Designing a minibinder against SecB

Our target was SecB from Alcanivoracaceae, a bacterial chaperone that keeps proteins unfolded on their way to export. The site ran along a strand at the edge of its sheet and took in a neighbouring helix and the long loop near its C terminus.

The target sequence: MQLKLVDIALRGHVLAMKDDFFPVVADWSEYRIEMKAGVRSCTLLPKENDRTLVRYIVSTGLRWTLASDEKNVAASVEADYGLVFVAPESFDIEAQGAETLRQVVLTAWPYWRQDFLQMATKASLPQVAIPTRPDFESEIF

The starting binder, 69 residues long: MITEDELVRRNRSPVREEDGVRTVKIRGGMLAVIPAAEAIAAGGNDAEASSRFKFALVPRPWTEEELRR

Predicted structure:
């Protein structure tokens, strides 16, 4: 199943920090980083000029939480992306597999890396390298 | 054993159709959790970042509130 990218757009973002959290003086040994990403929805759009269009929403995020209390979120950076692809006529919205969803996330990933860097810099958050590709461990296989 | 494809299928909504548009919500995603000091120590090195950010597929990385956005 081949998808051809037509458009990708930032649909929303969050940069939020607790009032009493100051990155410049933080003791980073007390914190964990949680990074998450995934496709939240897939929409089969009405045909346009004999083209089948599919829209995905990809959500990404990175949070700093206390190691002793994961509910204590000191800072959060999030981004949502809308991606539109041309899909083959045989596209079945219910039959999509993990490989297709992985490729959709990978398509948005360079945008997430850039947007995260820009937001983190504005917030004086430390430089954290987002991998160029997410490493999908086989812990589930 | 559950395949990756089966895990994905288990974590998506039924198709919802409105105004000729068909939508599926997907609840699963991927998550990596590491100590902050280790992420900072990796700096801009892609190989070290890749070795530290190990993503696992999880059924519910997002809260219900986050899913509504």
């Amino acid at each position: 199943m081949q998808l051809k990218l037509v458009d990708i757009a930032l649909r929303g973002h969050v940069l939020a920090m607790k009032d009493d959290f100051f990155p410049v003086v933080a003791d980073w040994s007390e914190y964990r980083i949680e990074m998450k990403a995934g496709v939240r929805s897939c929409t089969l759009l009405p045909k346009e000029n004999d083209r089948t269009l599919v829209r995905y929403i990809v959500s990404t995020g990175l949070r700093w939480t206390l190691a002793s209390d994961e509910k204590n979120v000191a800072a959060s950076v999030e981004a949502d992306y809308g991606l539109v692809f041309v899909a083959p006529e045989s596209f079945d919205i219910e039959a999509q597999g993990a490989e297709t969803l992985r490729q959709v996330v990978l398509t948005a990933w360079p945008y997430w890396r850039q947007d995260f860097l820009q937001m983190a810099t504005k917030a004086s958050l430390p430089q954290v390298a987002i991998p160029t590709r997410p490493d999908f461990e086989s812990e589930i296989f | 054993m559950i395949t990756e494809d089966e895990l994905v299928r288990r974590n998506r909504s039924p198709v919802r159709e409105e105004d000729g548009v068909r939508t599926v919500k997907i609840r699963g995603g991927m998550l990596a959790v590491i100590p902050a000091a280790e992420a900072i120590a990796a700096g801009g090195n892609d190989a070290e970042a890749s070795s530290r950010f190990k993503f696992a597929l999880v059924p519910r990385p997002w809260t219900e509130e986050e899913l509504r956005r």

Every structure and every change in binding here was computed, and none was measured. In the starting model, the binder's second and third strands paired with the target's edge strand, while its helices and loops covered the surrounding surface. All mutations were in the binder, and each trial was built on, and compared with, the best design so far.

1. We began with V15Y, in a loop where valine rested against target E94. In this variant, predicted recognition of the target was far poorer. No reliable bound arrangement emerged, so there were no new contacts to interpret. Perhaps the aromatic ring was too large for the space.

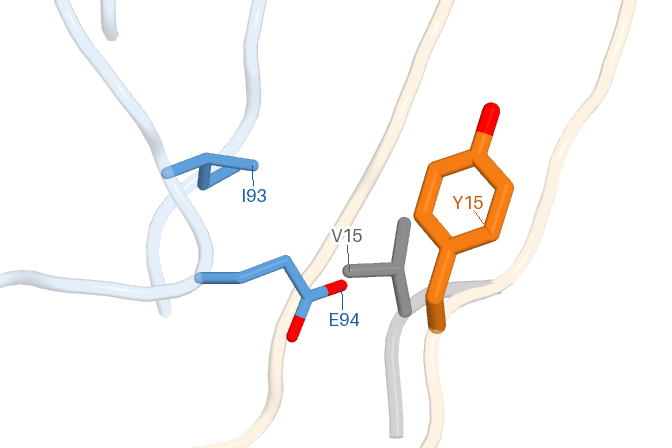
V15Y near target I93 and E94, with the old side chain gray, the new one orange and target residues blue. Here and below, any dashes link polar atoms that lie close in one sampled model; a bond that most other predictions lack is treated as absent in the text.

2. A36V altered the second helix, where alanine touched target Y31, R32 and I33 and made a backbone hydrogen bond with Y31. The binder's modelled grip loosened. Valine kept those contacts and reached target W28, but binder I40 lost its hold on that tryptophan. The branched side chain may have crowded out its neighbour.

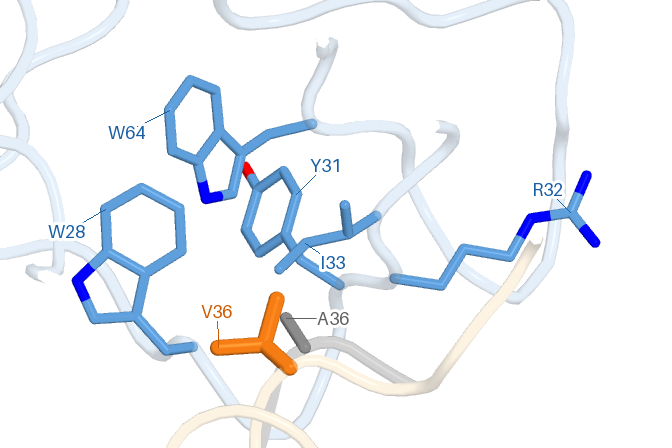
A36V among target W28, Y31, R32, I33 and W64.

3. E4Q replaced a glutamate in the first helix that formed a salt bridge with target R102. The prediction was essentially no change in binding, and glutamate stayed. Glutamine made a hydrogen bond to the same arginine, suggesting that the charge itself contributed little.

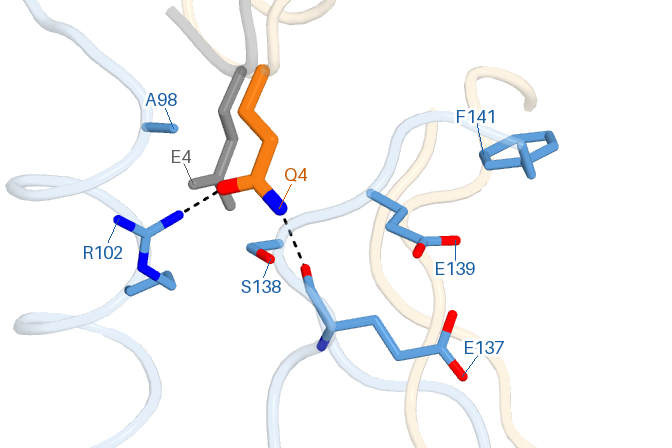
E4Q with target A98, R102 and F141.

4. Next, E4Q was paired with A36G, changing both the partner of target R102 and the alanine lying against target Y31, R32 and I33. With both included, the binder was expected to underperform the best design so far. Glutamine again bonded to R102. Glycine kept the backbone bond to Y31 but lost the packing, although binder A39 now touched target I33. Since E4Q alone had been neutral, the missing methyl group was the likely cost.

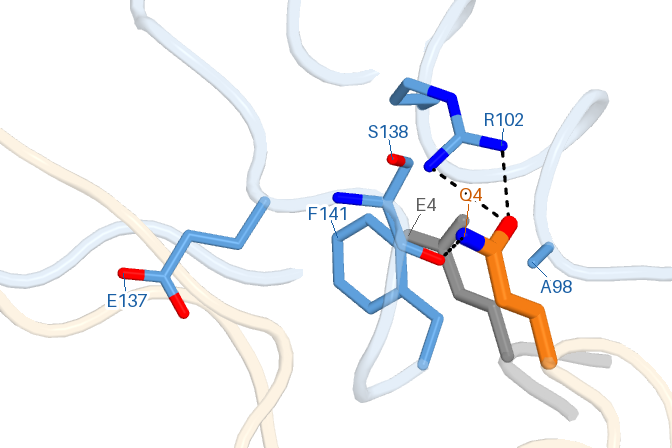
E4Q, one of the paired mutations, with target A98, R102 and F141.

5. E4P put proline in place of the same glutamate, the one bridging to target R102. Per the model, binding moved upward, and E4P was carried forward. Proline gave up the salt bridge and lay against target F141, while binder V24 gained contact with target C42. Proline is often comfortable in a helix's first turn, and its nonpolar ring may have suited the target's hydrophobic tail.

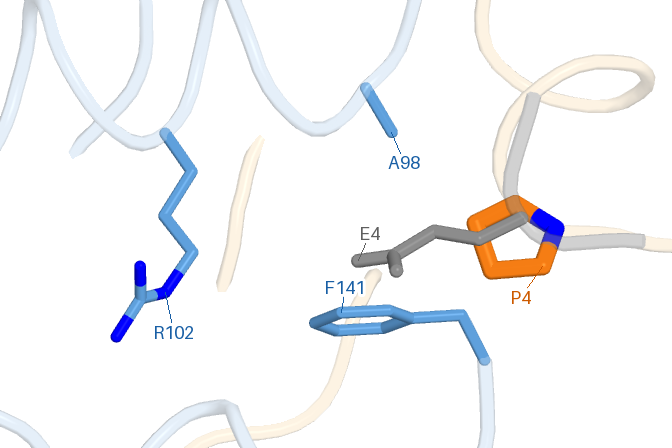
E4P beside target A98, R102 and F141.

6. D46P took us to the third helix, where aspartate hydrogen-bonded to both the backbone and side chain of target T132. Predicted recognition was intact but no better, so the mutation was left behind. Proline only grazed target R113, A129, P131 and T132, while binder P61 picked up contacts with target K36. Either the aspartate's bonds were dispensable or gains elsewhere offset them.

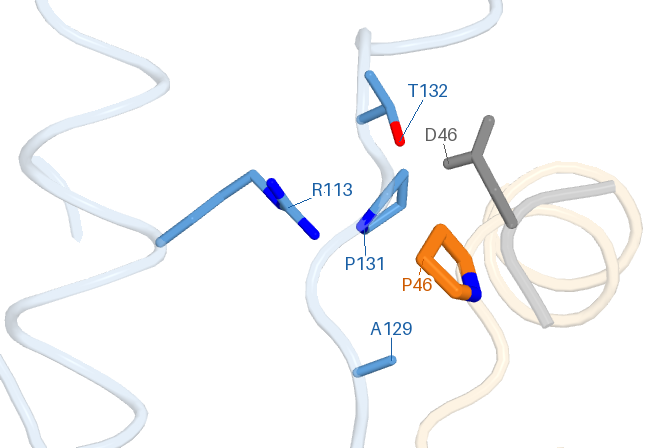
D46P near target R113, A129, P131 and T132.

7. V15Y and W62Q changed two loop residues, the valine against target E94 and a tryptophan lying on target K36 and R40. The computed grip loosened greatly, and the binder could not be placed with confidence. V15Y had done the same alone, so we learned little about W62Q.

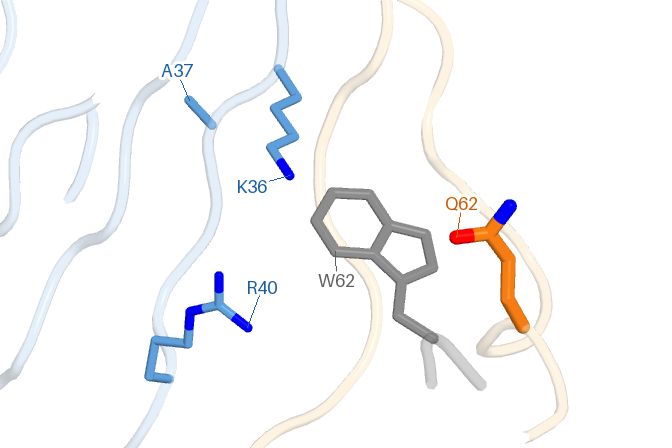
W62Q with target K36, A37 and R40.

8. A36L put a longer side chain where alanine met target Y31, R32 and I33. The predicted result was a loss of binding. Leucine left R32 and reached target W28, W64 and P126, while binder A49 came away from target A129. Together with valine and glycine, this suggested a spot sized for a methyl group, where extra bulk disturbed packing nearby.

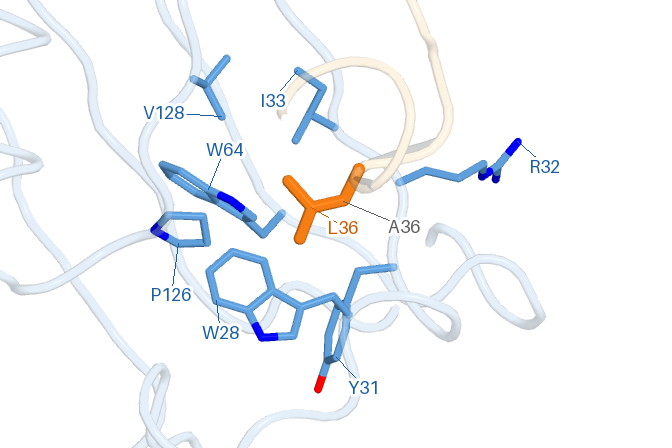
A36L among target W28, Y31, I33, W64 and P126.

9. R27Y changed a loop arginine with no lasting target contact, and V33R changed a third-strand valine resting on target R32 and E34. With this pair, the binder was predicted to outbind the best design so far, and both were kept. The new arginine formed salt bridges with target E34 and E70, while the tyrosine found no steady partner. Binder L31 and P61 gained contacts, and binder R12 and V24 gave some up. Matching the acidic patch was a plausible benefit, but neither mutation was tested alone.

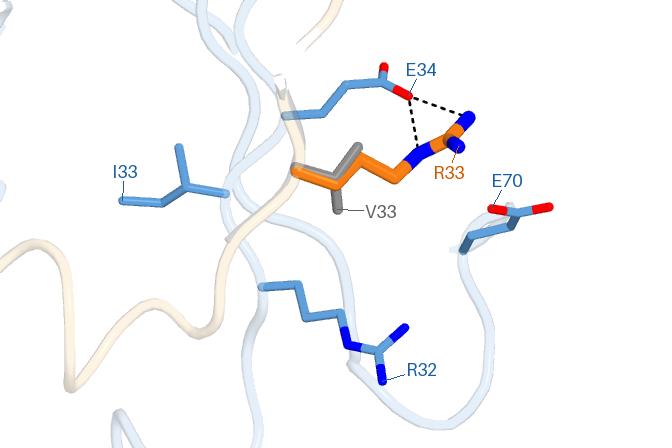
V33R with target R32, I33, E34 and E70.

10. R33Q replaced that arginine, the partner of target E34 and E70, while I40L replaced a second-helix isoleucine against target W28 and P126. Modelled binding moved neither up nor down, and neither mutation was adopted. Glutamine hydrogen-bonded to E34 and leucine kept the isoleucine's partners, though binder A39 and G43 lost contacts with the target's long loop. The salt bridges therefore seemed inessential, unless leucine had compensated for them.

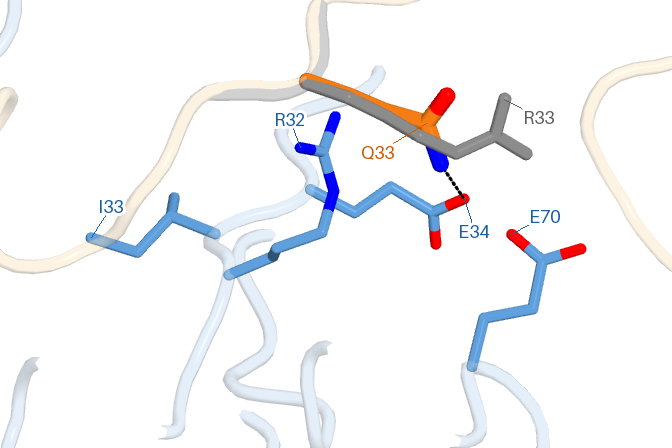
R33Q with target R32, I33, E34 and E70.

11. D46L put a hydrophobic side chain in place of the aspartate bonded to target T132. In this variant, computed recognition was much poorer. Leucine settled instead on target M35, V128 and P131, and binder M30 shifted from target W109 and P134 to V105. Proline had shed the same hydrogen bonds harmlessly, so the likelier trouble was that leucine pulled the interface out of position as it buried itself.

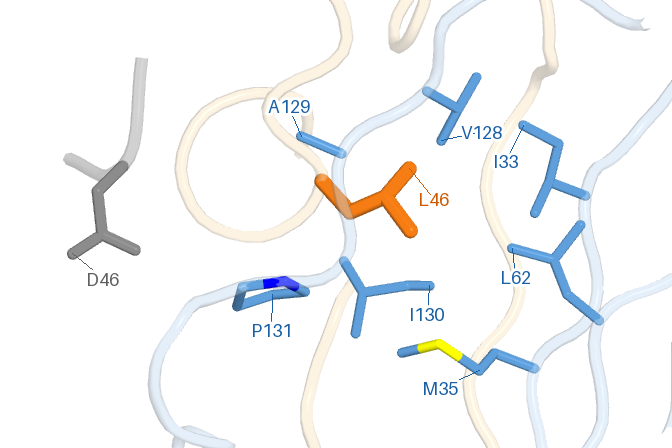
D46L, with the old binder laid onto the new pose, near target M35, V128 and P131.

12. A32G removed a methyl group from the third strand, where alanine paired backbone to backbone with target M35. The predicted grip weakened sharply. That pairing survived, but binder L31, A49 and P61 lost contacts with target E34, P131 and K36, respectively. Glycine is flexible and a poor strand former, so it may have unsettled a strand that positioned other parts of the binder.

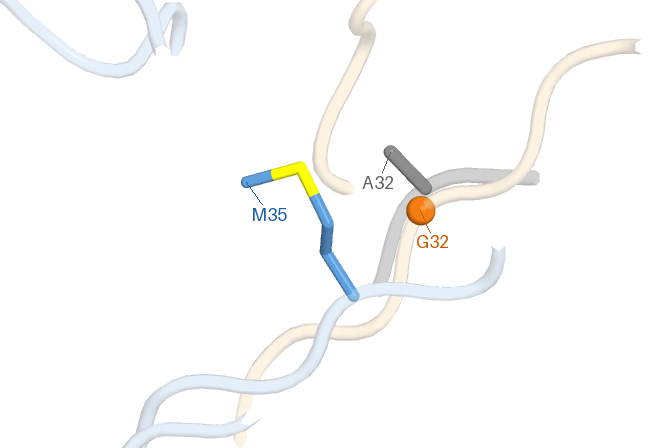
A32G opposite target M35.

13. M30W enlarged a third-strand methionine that nestled against target A37, W109, P134 and F136. The prediction was a gain in binding, and M30W was carried forward. Tryptophan kept the backbone bond to A37 and the contact with F136, and now leaned on L101, R102 and V105 of the target's helix. Binder I2 and L7 also met target I140. The broad ring probably filled this largely hydrophobic space more fully.

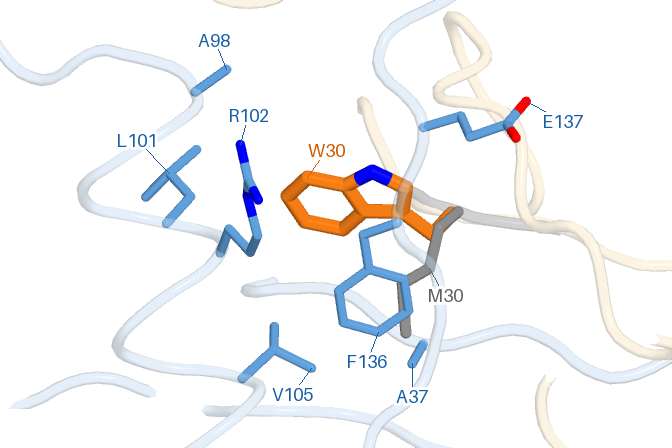
M30W among target A37, L101, R102, V105 and F136.

14. A47E added a charge to the third helix, at an alanine with no regular target contact. Carrying it, the binder was expected to track the best design so far closely, and alanine stayed. Glutamate found no steady partner either, and contacts elsewhere shifted a little. The side chain presumably faced solvent.

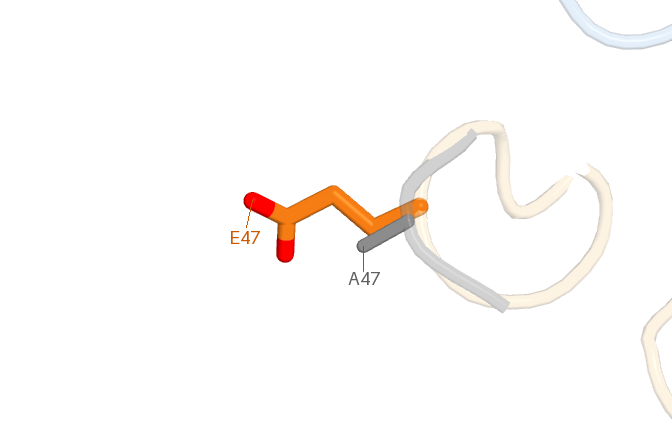
A47E, with no target residue close enough to be drawn.

15. W30R replaced the tryptophan lying against target L101, R102, V105 and F136. In the model, binding moved steeply downward. Arginine held on to F136 and the backbone bond with target A37, but lost the helix packing and brought its positive charge close to R102. Binder E66 also lost its salt bridge to target K36. Repulsion and lost hydrophobic contact probably both contributed.

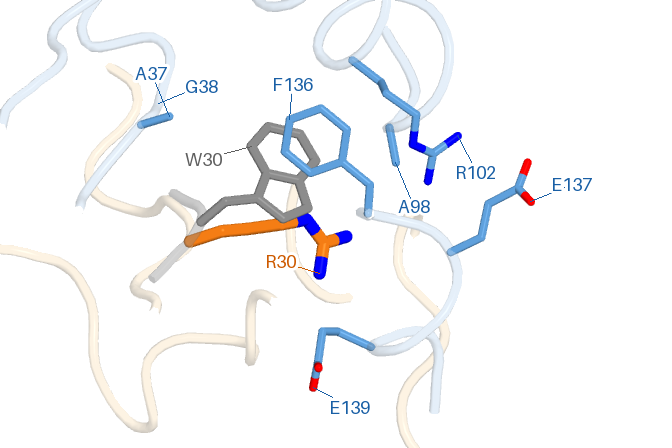
W30R near target A37, R102 and F136.

16. G29E gave a side chain to a third-strand glycine that only brushed target A37 and G38. Predicted recognition of the target was poorer. Glutamate lay against target K36, while binder W62 lost contact with target K36 and A37. An acid beside a lysine can be favourable, but here it seemed to take room the tryptophan needed.

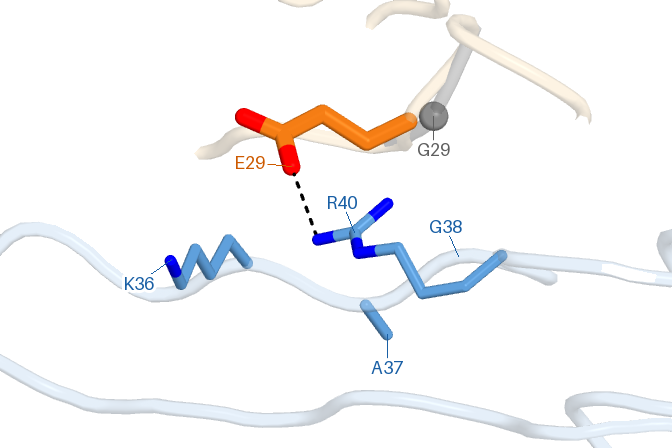
G29E beside target K36, A37, G38 and R40.

17. L31V shortened a third-strand leucine that touched target E34. The modelled grip stayed much as it was, and leucine was retained. Valine touched both E34 and K36 on the target, while binder R33 lost its salt bridge to target E70. These small changes may have cancelled out.

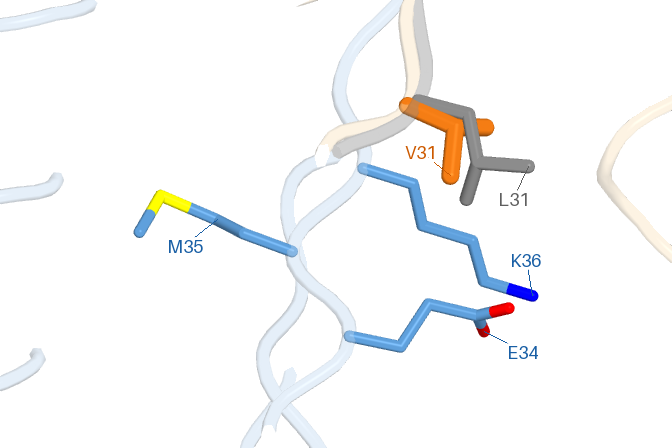
L31V with target E34, M35 and K36.

18. D46E added one carbon to the aspartate bonded to target T132. The computed verdict was no real change in binding, so aspartate remained. Glutamate kept a hydrogen bond to T132, lost the one to its backbone, and formed a salt bridge with target R113. It looked like an even trade of polar contacts.

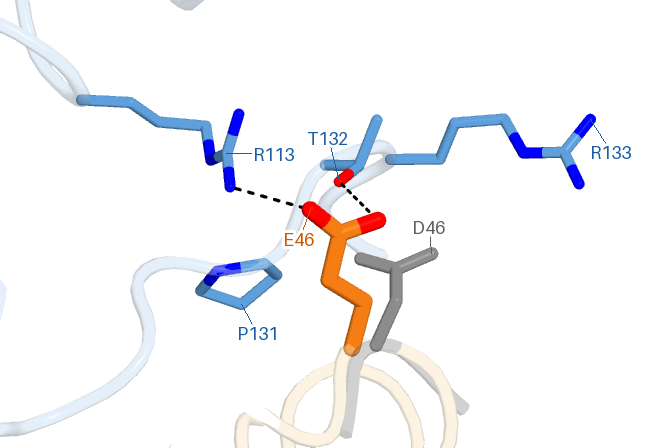
D46E near target R113, P131, T132 and R133.

The best design overall came from trial 13 and carried E4P, R27Y, M30W and V33R. It was predicted to bind far better than the starting design, with a confidently modelled interface.

Its sequence: MITPDELVRRNRSPVREEDGVRTVKIYGGWLARIPAAEAIAAGGNDAEASSRFKFALVPRPWTEEELRR

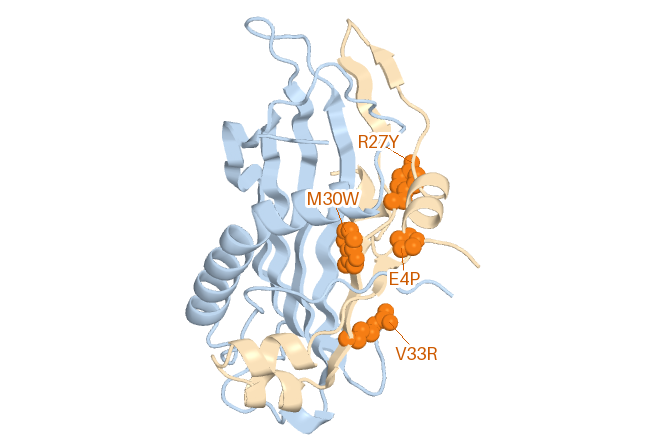
The whole final complex, with the target pale blue, the binder pale orange and the side chains that differ from the start as orange spheres.

So what did this target want from a binder? The predictions favoured a framework of strand pairing, with binder R22, V24, I26, W30, A32, I34 and A36 bonded backbone to backbone along the target from Y31 to L44. On that framework, they favoured a large aromatic residue at binder position 30 against the target's helix, alanine at 32 and 36, and glycine at 29. Proline was preferred at position 4, where it finally rested on target S138 and I140. Binder F53 and F55, never varied, supplied further packing against target M35 and the long loop. Binder Y27 and R33 were favoured as a pair, with their separate contributions unresolved.

There was some freedom at binder positions 31 and 47, and position 46 accepted aspartate, glutamate or proline. The choices to avoid, according to the predictions, were tyrosine at 15, glutamate at 29, arginine at 30, glycine at 32, a larger or smaller residue than alanine at 36, and leucine at 46. Several of these made new contacts while costing others nearby, so the predictions favoured side chains that filled the available space without displacing their neighbours.